Target, a STAS/SEC14 domain-containing protein from Labilibaculum (possibly a single domain of it): MNVELIGRIDFKEMSAYCEKISKDNNLPGSLRILEDATLAVFDFDIDKVDQINQIMVSRIAGNRIIIHALLRTEPISTAYGMISEMANTDPRYNAKVFSTWQIAMDWLQSR

Starting binder, a nanobody (VHH) of 113 residues: QVQLQESGGGLVQAGGSLRLSCAASGNTFSRYTYGWYRQAPGKEREFVAAILSDGRTGYADSVKGRFTISRDNAKNTVYLQMNSLKPEDTAVYYCASLNLVYWGQGTQVTVSS

Predicted complex (target, then binder):
């Protein structure tokens, strides 16, 4: 599954996206996401990343496993991704930050 | 406004260690997330490490196990302990307040083989 985030992404938009990939019953139980946010700016306080993660993990449908590759090239957006990678304690959600498309794809395919 | 001042850069032999400091001015240091970034000549600025207000940390894969970010809220200071340095770690290192999107001026780290 490939996702592209473009422009200013506020807290409501990011929350709605995270809720959808967690809850949508039309998505597979083993969900692999390449999220390209190289053209995005996150327009919410970085301390809110924990709330985004809680929305993700509290709403995971059934025993869905989410493998989430976060593609980032801008330094500040990279920090948002790293906080998301480190904030999670739920084994059903696995996030990792990458700076190149090919390394992100290789990681997703190895999972 | 927050001002950030890096220090502790210099020349070190490969395998050596350096400790970078980032002194933050301002009244709400303990509430903010801070990060270290680096930029080598001719390359893009890259993320190195971040530390949240609650003390949790994150690292780029290239530095995991070698670098440690920490903070001292009593001194309004963020640290980057860099061990097992490699020539590839040569760069200007920047401190940033990620909540306010402020950058320091940078400190040069040079690792000779």
């Amino acid at each position: 599954m490939n996702v592209e985030l473009i422009g200013r992404i506020d807290f409501k938009e990011m929350s709605a996206y995270c809720e959808k990939i967690s809850k949508d019953n039309n998505l597979p139980g083993s969900l692999r996401i390449l999220e390209d946010a190289t053209l995005a700016v996150f327009d919410f306080d970085i301390d809110k990343v924990d709330q985004i993660n809680q929305i993700m993990v509290s709403r995971i449908a059934g025993n869905r496993i989410i493998i989430h590759a976060l593609l980032r090239t801008e330094p500040i957006s990279t920090a948002y991704g790293m906080i998301s990678e480190m904030a999670n304690t739920d084994p059903r959600y696995n996030a990792k930050v990458f700076s190149t498309w090919q390394i992100a794809m290789d990681w997703l395919q190895s999972r | 406004q927050v001002q950030l001042q890096e220090s502790g850069g210099g020349l070190v032999q490969a395998g050596g260690s350096l400790r970078l400091s980032c002194a933050a001015s301002g009244n709400t240091f303990s509430r903010y997330t801070y990060g270290w970034y680096r930029q080598a000549p001719g390359k893009e600025r890259e993320f190195v490490a971040a530390i949240l207000s609650d003390g949790r940390t994150g690292y780029a894969d290239s530095v995991k196990g070698r670098f440690t970010i920490s903070r001292d809220n009593a001194k309004n200071t963020v640290y980057l302990q860099m061990n097992s340095l490699k020539p590839e770690d040569t760069a200007v290192y920047y401190c940033a307040s990620l909540n306010l999107v402020y950058w320091g001026q940078g400190t040069q780290v040079t690792v000779s083989s």

The target site comprised a loop from Phe42 to Asp45, the helical residues Ile46, Asp47 and Asp50, a second helical stretch between Pro75 and Ala87, and Lys96 on a strand. It thus combined acidic side chains with a run of largely nonpolar ones. Residues were numbered sequentially along each chain, without an antibody numbering scheme, and all substitutions were in the binder.

Nothing was measured in the laboratory: every structure was modelled, and every effect was called from the predicted interface. The starting design could not be placed on the target with confidence.

## Trial 1

With p.Leu52Trp + p.Arg56Gly, predicted binding suffered relative to the starting design. The pair put a bulky aromatic ring into CDR2 and removed a long, positively charged side chain from the same loop. Neither design docked reliably, so no contact could account for the decline, and the starting design was kept.

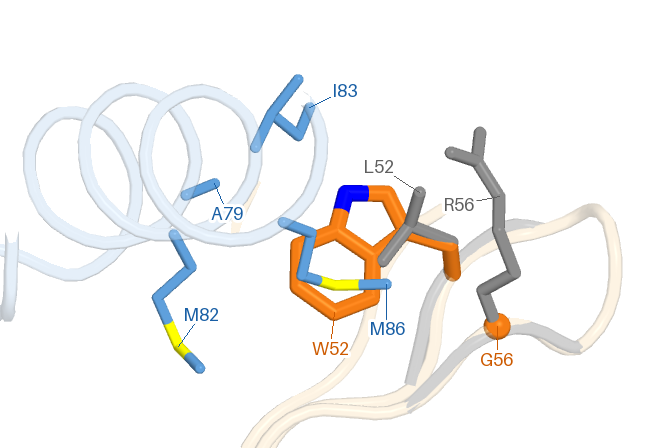
Binder substitutions p.Leu52Trp + p.Arg56Gly near target Ala79, Met82, Ile83 and Met86, with the old binder overlaid on the new pose (old side chains gray, new ones orange, target residues blue). Here and below, any dashes link polar atoms that lie close in one sampled model; some don't hold up in repeat predictions, and the text doesn't count them.

## Trial 2

Against the starting design, p.Leu52Asn + p.Leu98Ser was predicted to give a poorer binder. Two leucines, in CDR2 and CDR3 respectively, became smaller polar residues. A loss of nonpolar surface may have mattered, but the pose stayed uncertain and the two effects could not be separated.

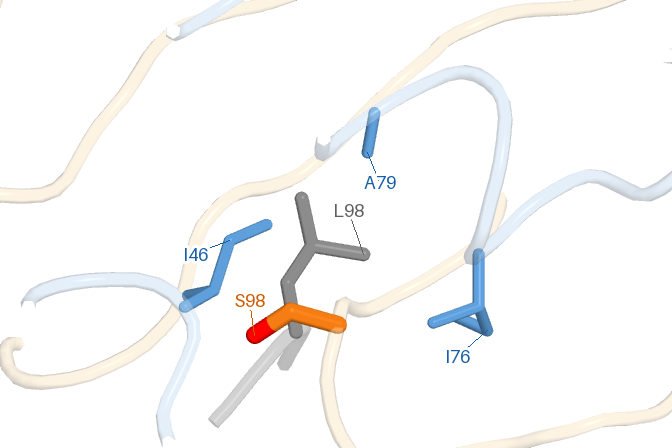
Binder p.Leu98Ser near target Ile46, Ile76 and Ala79.

## Trial 3

The substitution p.Asn99Asp gave a worse binder in the prediction. It added a negative charge to CDR3 with almost no change in shape. Repulsion from the site's aspartates was a plausible cause, although there was no dependable pose in which to check it.

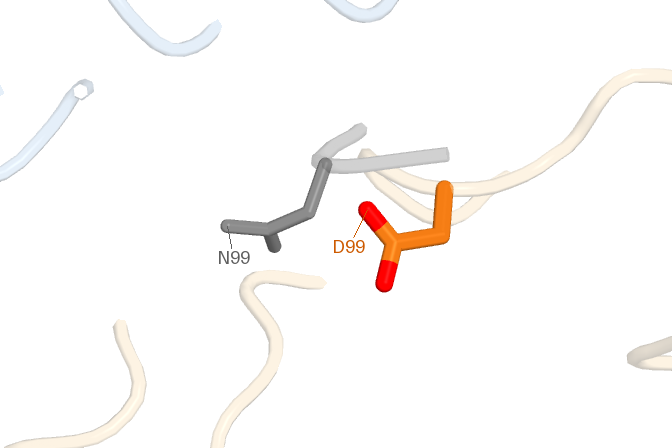
Binder p.Asn99Asp, with the old binder overlaid on the new pose and no target residue near enough to draw.

## Trial 4

In the presence of p.Arg56Leu + p.Tyr59Arg + p.Leu98Val, modelled binding appeared diminished. CDR2 lost a positive charge at position 56 and gained one in place of the ring at 59, while the CDR3 leucine was shortened. The binder's placement remained unresolved, and no single substitution could be blamed.

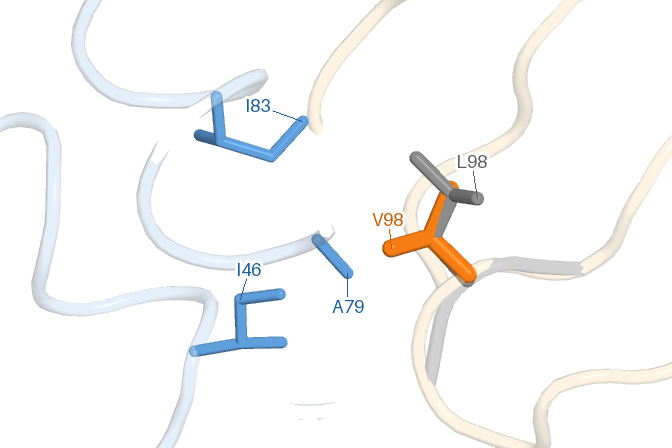
Binder p.Leu98Val near target Ile46, Ala79 and Ile83, with the old binder overlaid on the new pose.

## Trial 5

In the p.Arg31His variant, predicted recognition of the target was about equal to that of the starting design. Replacing this CDR1 arginine with a shorter, mostly neutral side chain did not settle the pose. The substitution was not carried forward.

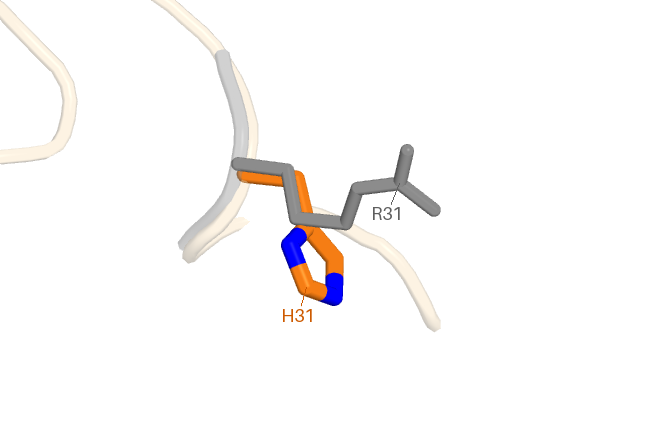
Binder p.Arg31His, with no target residue within drawing distance.

## Trial 6

With p.Arg56Tyr, computed binding suffered. This trial changed CDR2 position 56 alone, exchanging a flexible cation for a neutral aromatic ring. The outcome suggested that arginine was useful against an acidic site, though neither model was secure enough to identify a partner.

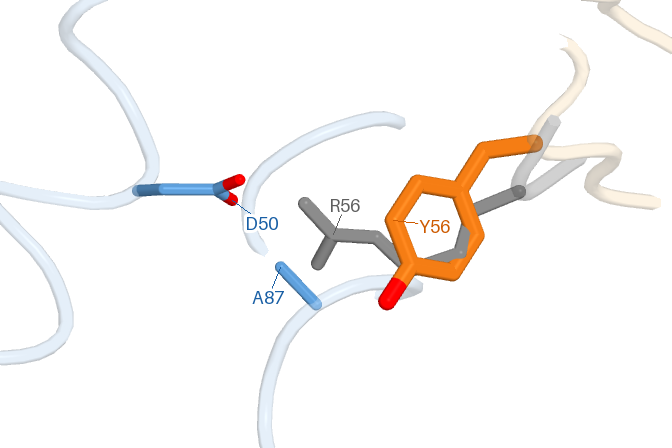
Binder p.Arg56Tyr near target Asp50 and Ala87.

## Trial 7

Compared with the starting design, p.Arg56Phe + p.Leu98Ile was predicted to leave a poorer binder. Position 56 again lost its charge to a ring, and CDR3 position 98 branched closer to the backbone. The result resembled that of trial 6, with no trustworthy contacts to explain it.

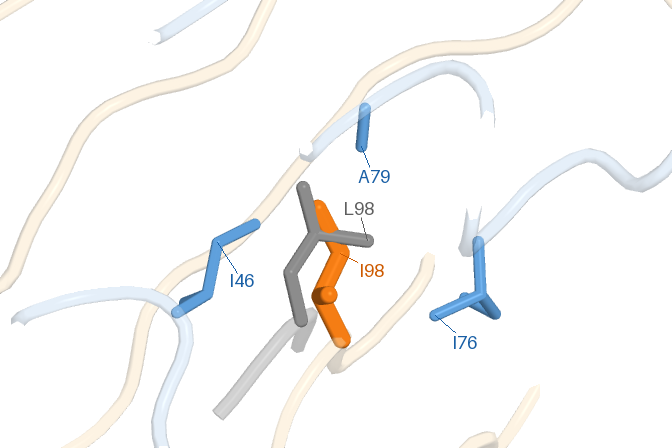
Binder p.Leu98Ile near target Ile46, Ile76 and Ala79.

## Trial 8

The combination p.Leu52Met + p.Thr57Gly + p.Leu98Asp yielded a worse predicted binder. It introduced a more flexible side chain and a glycine into CDR2, and an acid into CDR3. Added flexibility or negative charge could have been responsible, but the docking was too uncertain to tell.

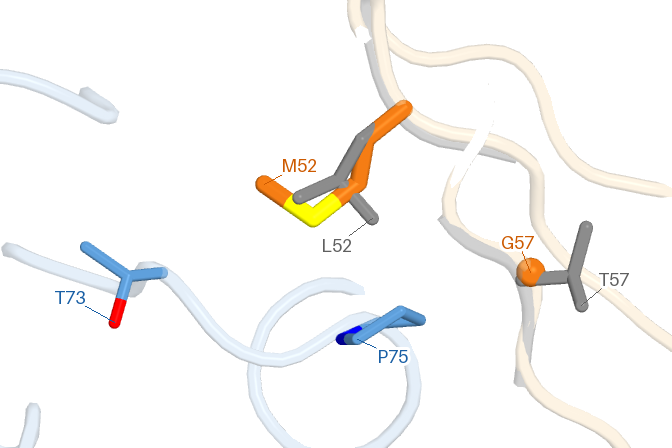
Binder p.Leu52Met + p.Thr57Gly, shown with target Thr73 and Pro75 and with the old binder overlaid on the new pose.

## Trial 9

In the presence of p.Arg56Leu + p.Gly58Asp + p.Asn99Lys, predicted binding appeared diminished. CDR2 lost a base and gained an acid, while CDR3 gained a lysine. Any attraction between that lysine and the target's aspartates was evidently insufficient in this combination. No reliable pose emerged, and the starting design remained the best design so far.

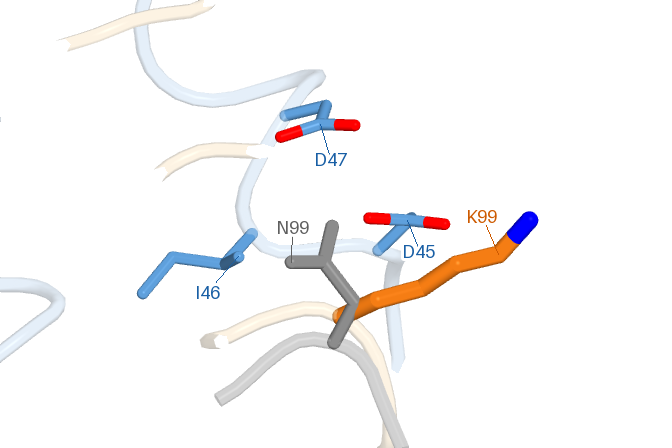
Binder p.Asn99Lys near target Asp45, Ile46 and Asp47.

## Trial 10

In the p.Thr57Ala variant, predicted recognition improved over the starting design, and this became the best design so far. The binder now adopted a defined pose. Its Leu52 lay against target Ile83 and Met86, its Leu98 rested on Ile46 and Ala79, and its Asn99 formed a hydrogen bond with Asp45.

Ala57 itself only grazed target Met86, too little to explain the gain. Trimming the branched threonine may instead have helped CDR2 settle against the helix.

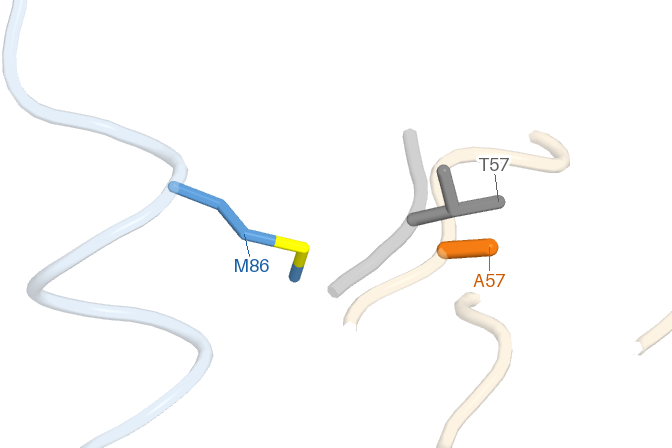
Binder p.Thr57Ala beside target Met86.

## Trial 11

With p.Ser53Thr + p.Leu98Ser + p.Asn99Trp, predicted binding suffered greatly relative to the Ala57 design. Beforehand, binder Leu98 had covered target Ile46 and Ala79 and Asn99 had bonded to Asp45, whereas Ser53 in CDR2 had no consistent partner. The variant altered both CDR3 contacts at once and no longer docked convincingly. Responsibility could not be divided among the three substitutions.

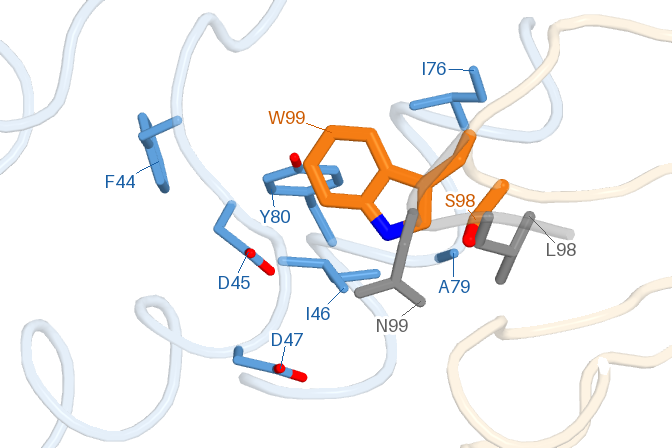
Binder p.Leu98Ser + p.Asn99Trp near target Phe44 to Asp47, Ile76, Ala79 and Tyr80.

## Trial 12

Against the best design so far, p.Asn99Trp alone was predicted to give a poorer binder. The small amide that had bonded to target Asp45 gave way to a large indole, and the pose became uncertain. This background apparently did not accommodate the ring. The decline was smaller than in trial 11, suggesting an additional cost there from Thr53, Ser98 or both.

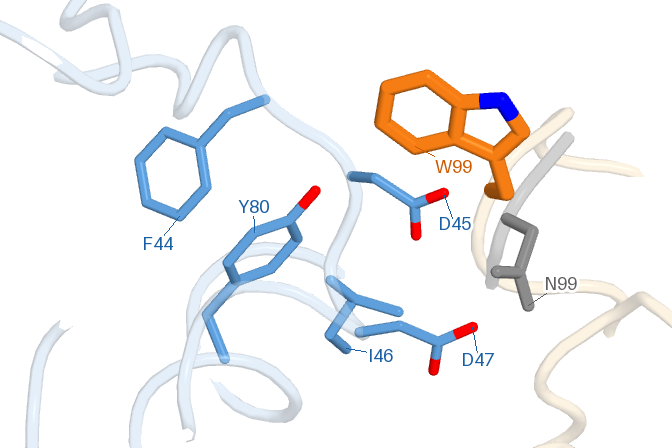
Binder p.Asn99Trp near target Phe44 to Asp47 and Tyr80.

## Trial 13

The set p.Leu52Ile + p.Ser53Thr + p.Asn99Trp produced a far worse binder in the prediction. No secure pose remained to preserve the packing of binder position 52 on target Ile83 and Met86, or the hydrogen bond from position 99 to Asp45. Both large declines involved Thr53, hinting that its extra methyl group was poorly tolerated, although it was never tested alone.

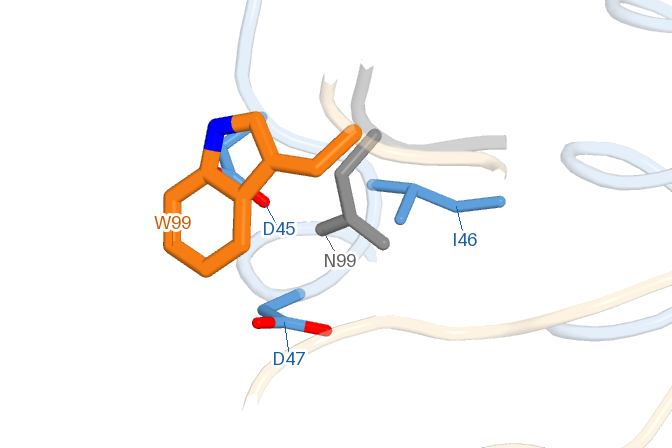
Binder p.Asn99Trp near target Asp45, Ile46 and Asp47, with the variant overlaid on the earlier design's pose.

## Trial 14

In the presence of p.Thr33Ser + p.Leu52Ile + p.Asn99Trp, predicted binding appeared enhanced, and all three substitutions were carried forward. In CDR1, Thr33 had only brushed target Ile46 and Asp47, whereas Ser33 donated a hydrogen bond to Asp47. Position 52 kept its contact with Ile83 and exchanged Met86 for Ile46. Trp99 lay along target Asp43, Phe44 and Asp45 and bonded to Asp43, replacing the asparagine's bond to Asp45. An indole suited this loop by offering both a broad face and a hydrogen-bond donor.

Unchanged binder residues also shifted their contacts. Ala50 gained packing on target Ile83, and the Ser53 backbone bonded to Asp47. Framework Tyr37 lost its hydrogen bond to the Pro75 backbone but packed against Ile76, while Leu98 lost contact with Ala79.

This variant differed from that of trial 13 only in having serine rather than threonine at both 33 and 53. The smaller side chains may have let the binder close around target Asp47 in a pose that accommodated Trp99.

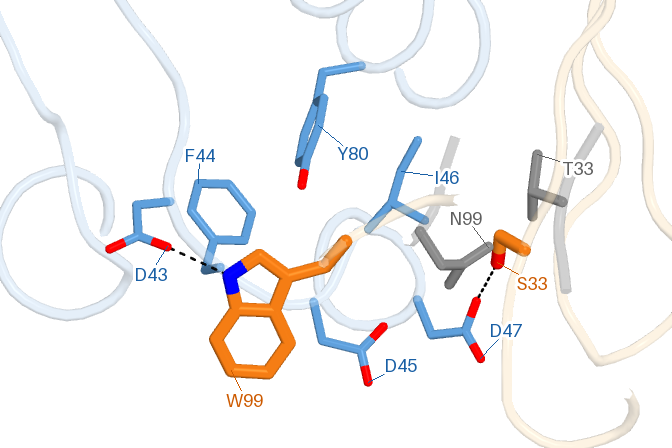
Binder p.Thr33Ser + p.Asn99Trp near target Asp43 to Asp47 and Tyr80.

## Trial 15

In the p.Leu98Ser + p.Leu100Pro variant, predicted recognition was greatly improved over the best design so far, and both substitutions were retained. Binder Leu98 had packed on target Ile46 and Ile76, but Ser98 kept only Ile46. Neither leucine nor proline at position 100 engaged the target consistently, so these contacts did not explain the gain.

Proline restricts the backbone and, together with the smaller serine, may have shaped CDR3 to present Trp99. Ser98 had also appeared in the unfavorable variants of trials 2 and 11, so any benefit from it probably depended on context.

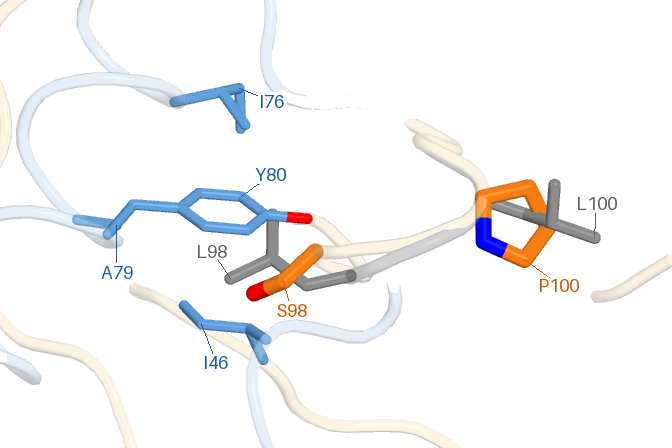
Binder p.Leu98Ser + p.Leu100Pro near target Ile46, Ile76, Ala79 and Tyr80.

## Trial 16

With p.Ile52Leu + p.Tyr59Glu, predicted binding suffered, and the pair was discarded. Binder Leu52 packed on target Ile46 and Ile83 as Ile52 had, and Glu59, like Tyr59, made only marginal contact with Met82. However, binder Ala50 lost its packing on Ile83. Altered branching at position 52 may have loosened the fit, or the added acid may have been unfavorable near an acidic surface; the trial could not distinguish these explanations.

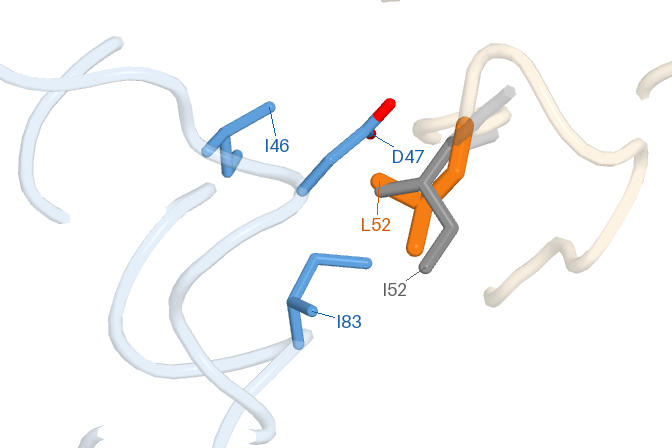
Binder p.Ile52Leu near target Ile46, Asp47 and Ile83.

## Final design and target preferences

The best design overall came from trial 15 and carried p.Thr33Ser + p.Leu52Ile + p.Thr57Ala + p.Leu98Ser + p.Asn99Trp + p.Leu100Pro. It was predicted to bind far better than the starting design, with a confidently modelled interface.

Final sequence: QVQLQESGGGLVQAGGSLRLSCAASGNTFSRYSYGWYRQAPGKEREFVAAIISDGRAGYADSVKGRFTISRDNAKNTVYLQMNSLKPEDTAVYYCASSWPVYWGQGTQVTVSS

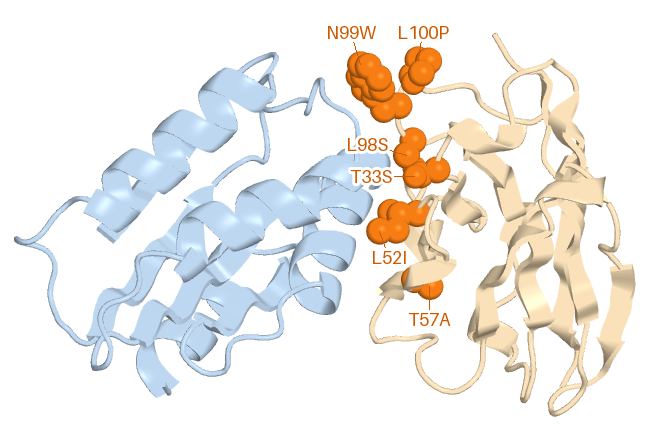
The final complex, with the target in pale blue, the binder in pale orange and side chains that differ from the starting design as orange spheres.

The predictions favored nonpolar coverage of the target's helices, much of it supplied by the binder's framework. Tyr37 packed on target Pro75 and Ile76, Phe47 on Thr78, Ala79 and Met82, and Trp103 on Ile76, joined there by Val101 of CDR3. Binder Ala50 and Ile52 covered target Ile83, while Ile52 and Ser98 met Ile46.

At the acidic residues, the models favored hydrogen-bond donors and a positive charge. Small serines at binder positions 33 and 53 bonded to target Asp47, and Trp99 bonded to Asp43 while covering the loop. Binder Arg56 formed a salt bridge with target Asp50 and packed on Met86. Framework Asp61 paired with target Lys96 but also lay close to the like-charged Glu85, a possible liability that went untested.

The predictions also favored alanine over threonine at binder position 57 and, as a pair, Ser98 with Pro100. They argued against replacing Arg56, placing threonine at 53 or adding acids to CDR2 or CDR3, although most of that evidence came from combined substitutions or uncertain poses. Trp99 was favored only in designs that also carried Ser33 and Ile52 and kept Ser53, so the models supported adopting it together with those residues.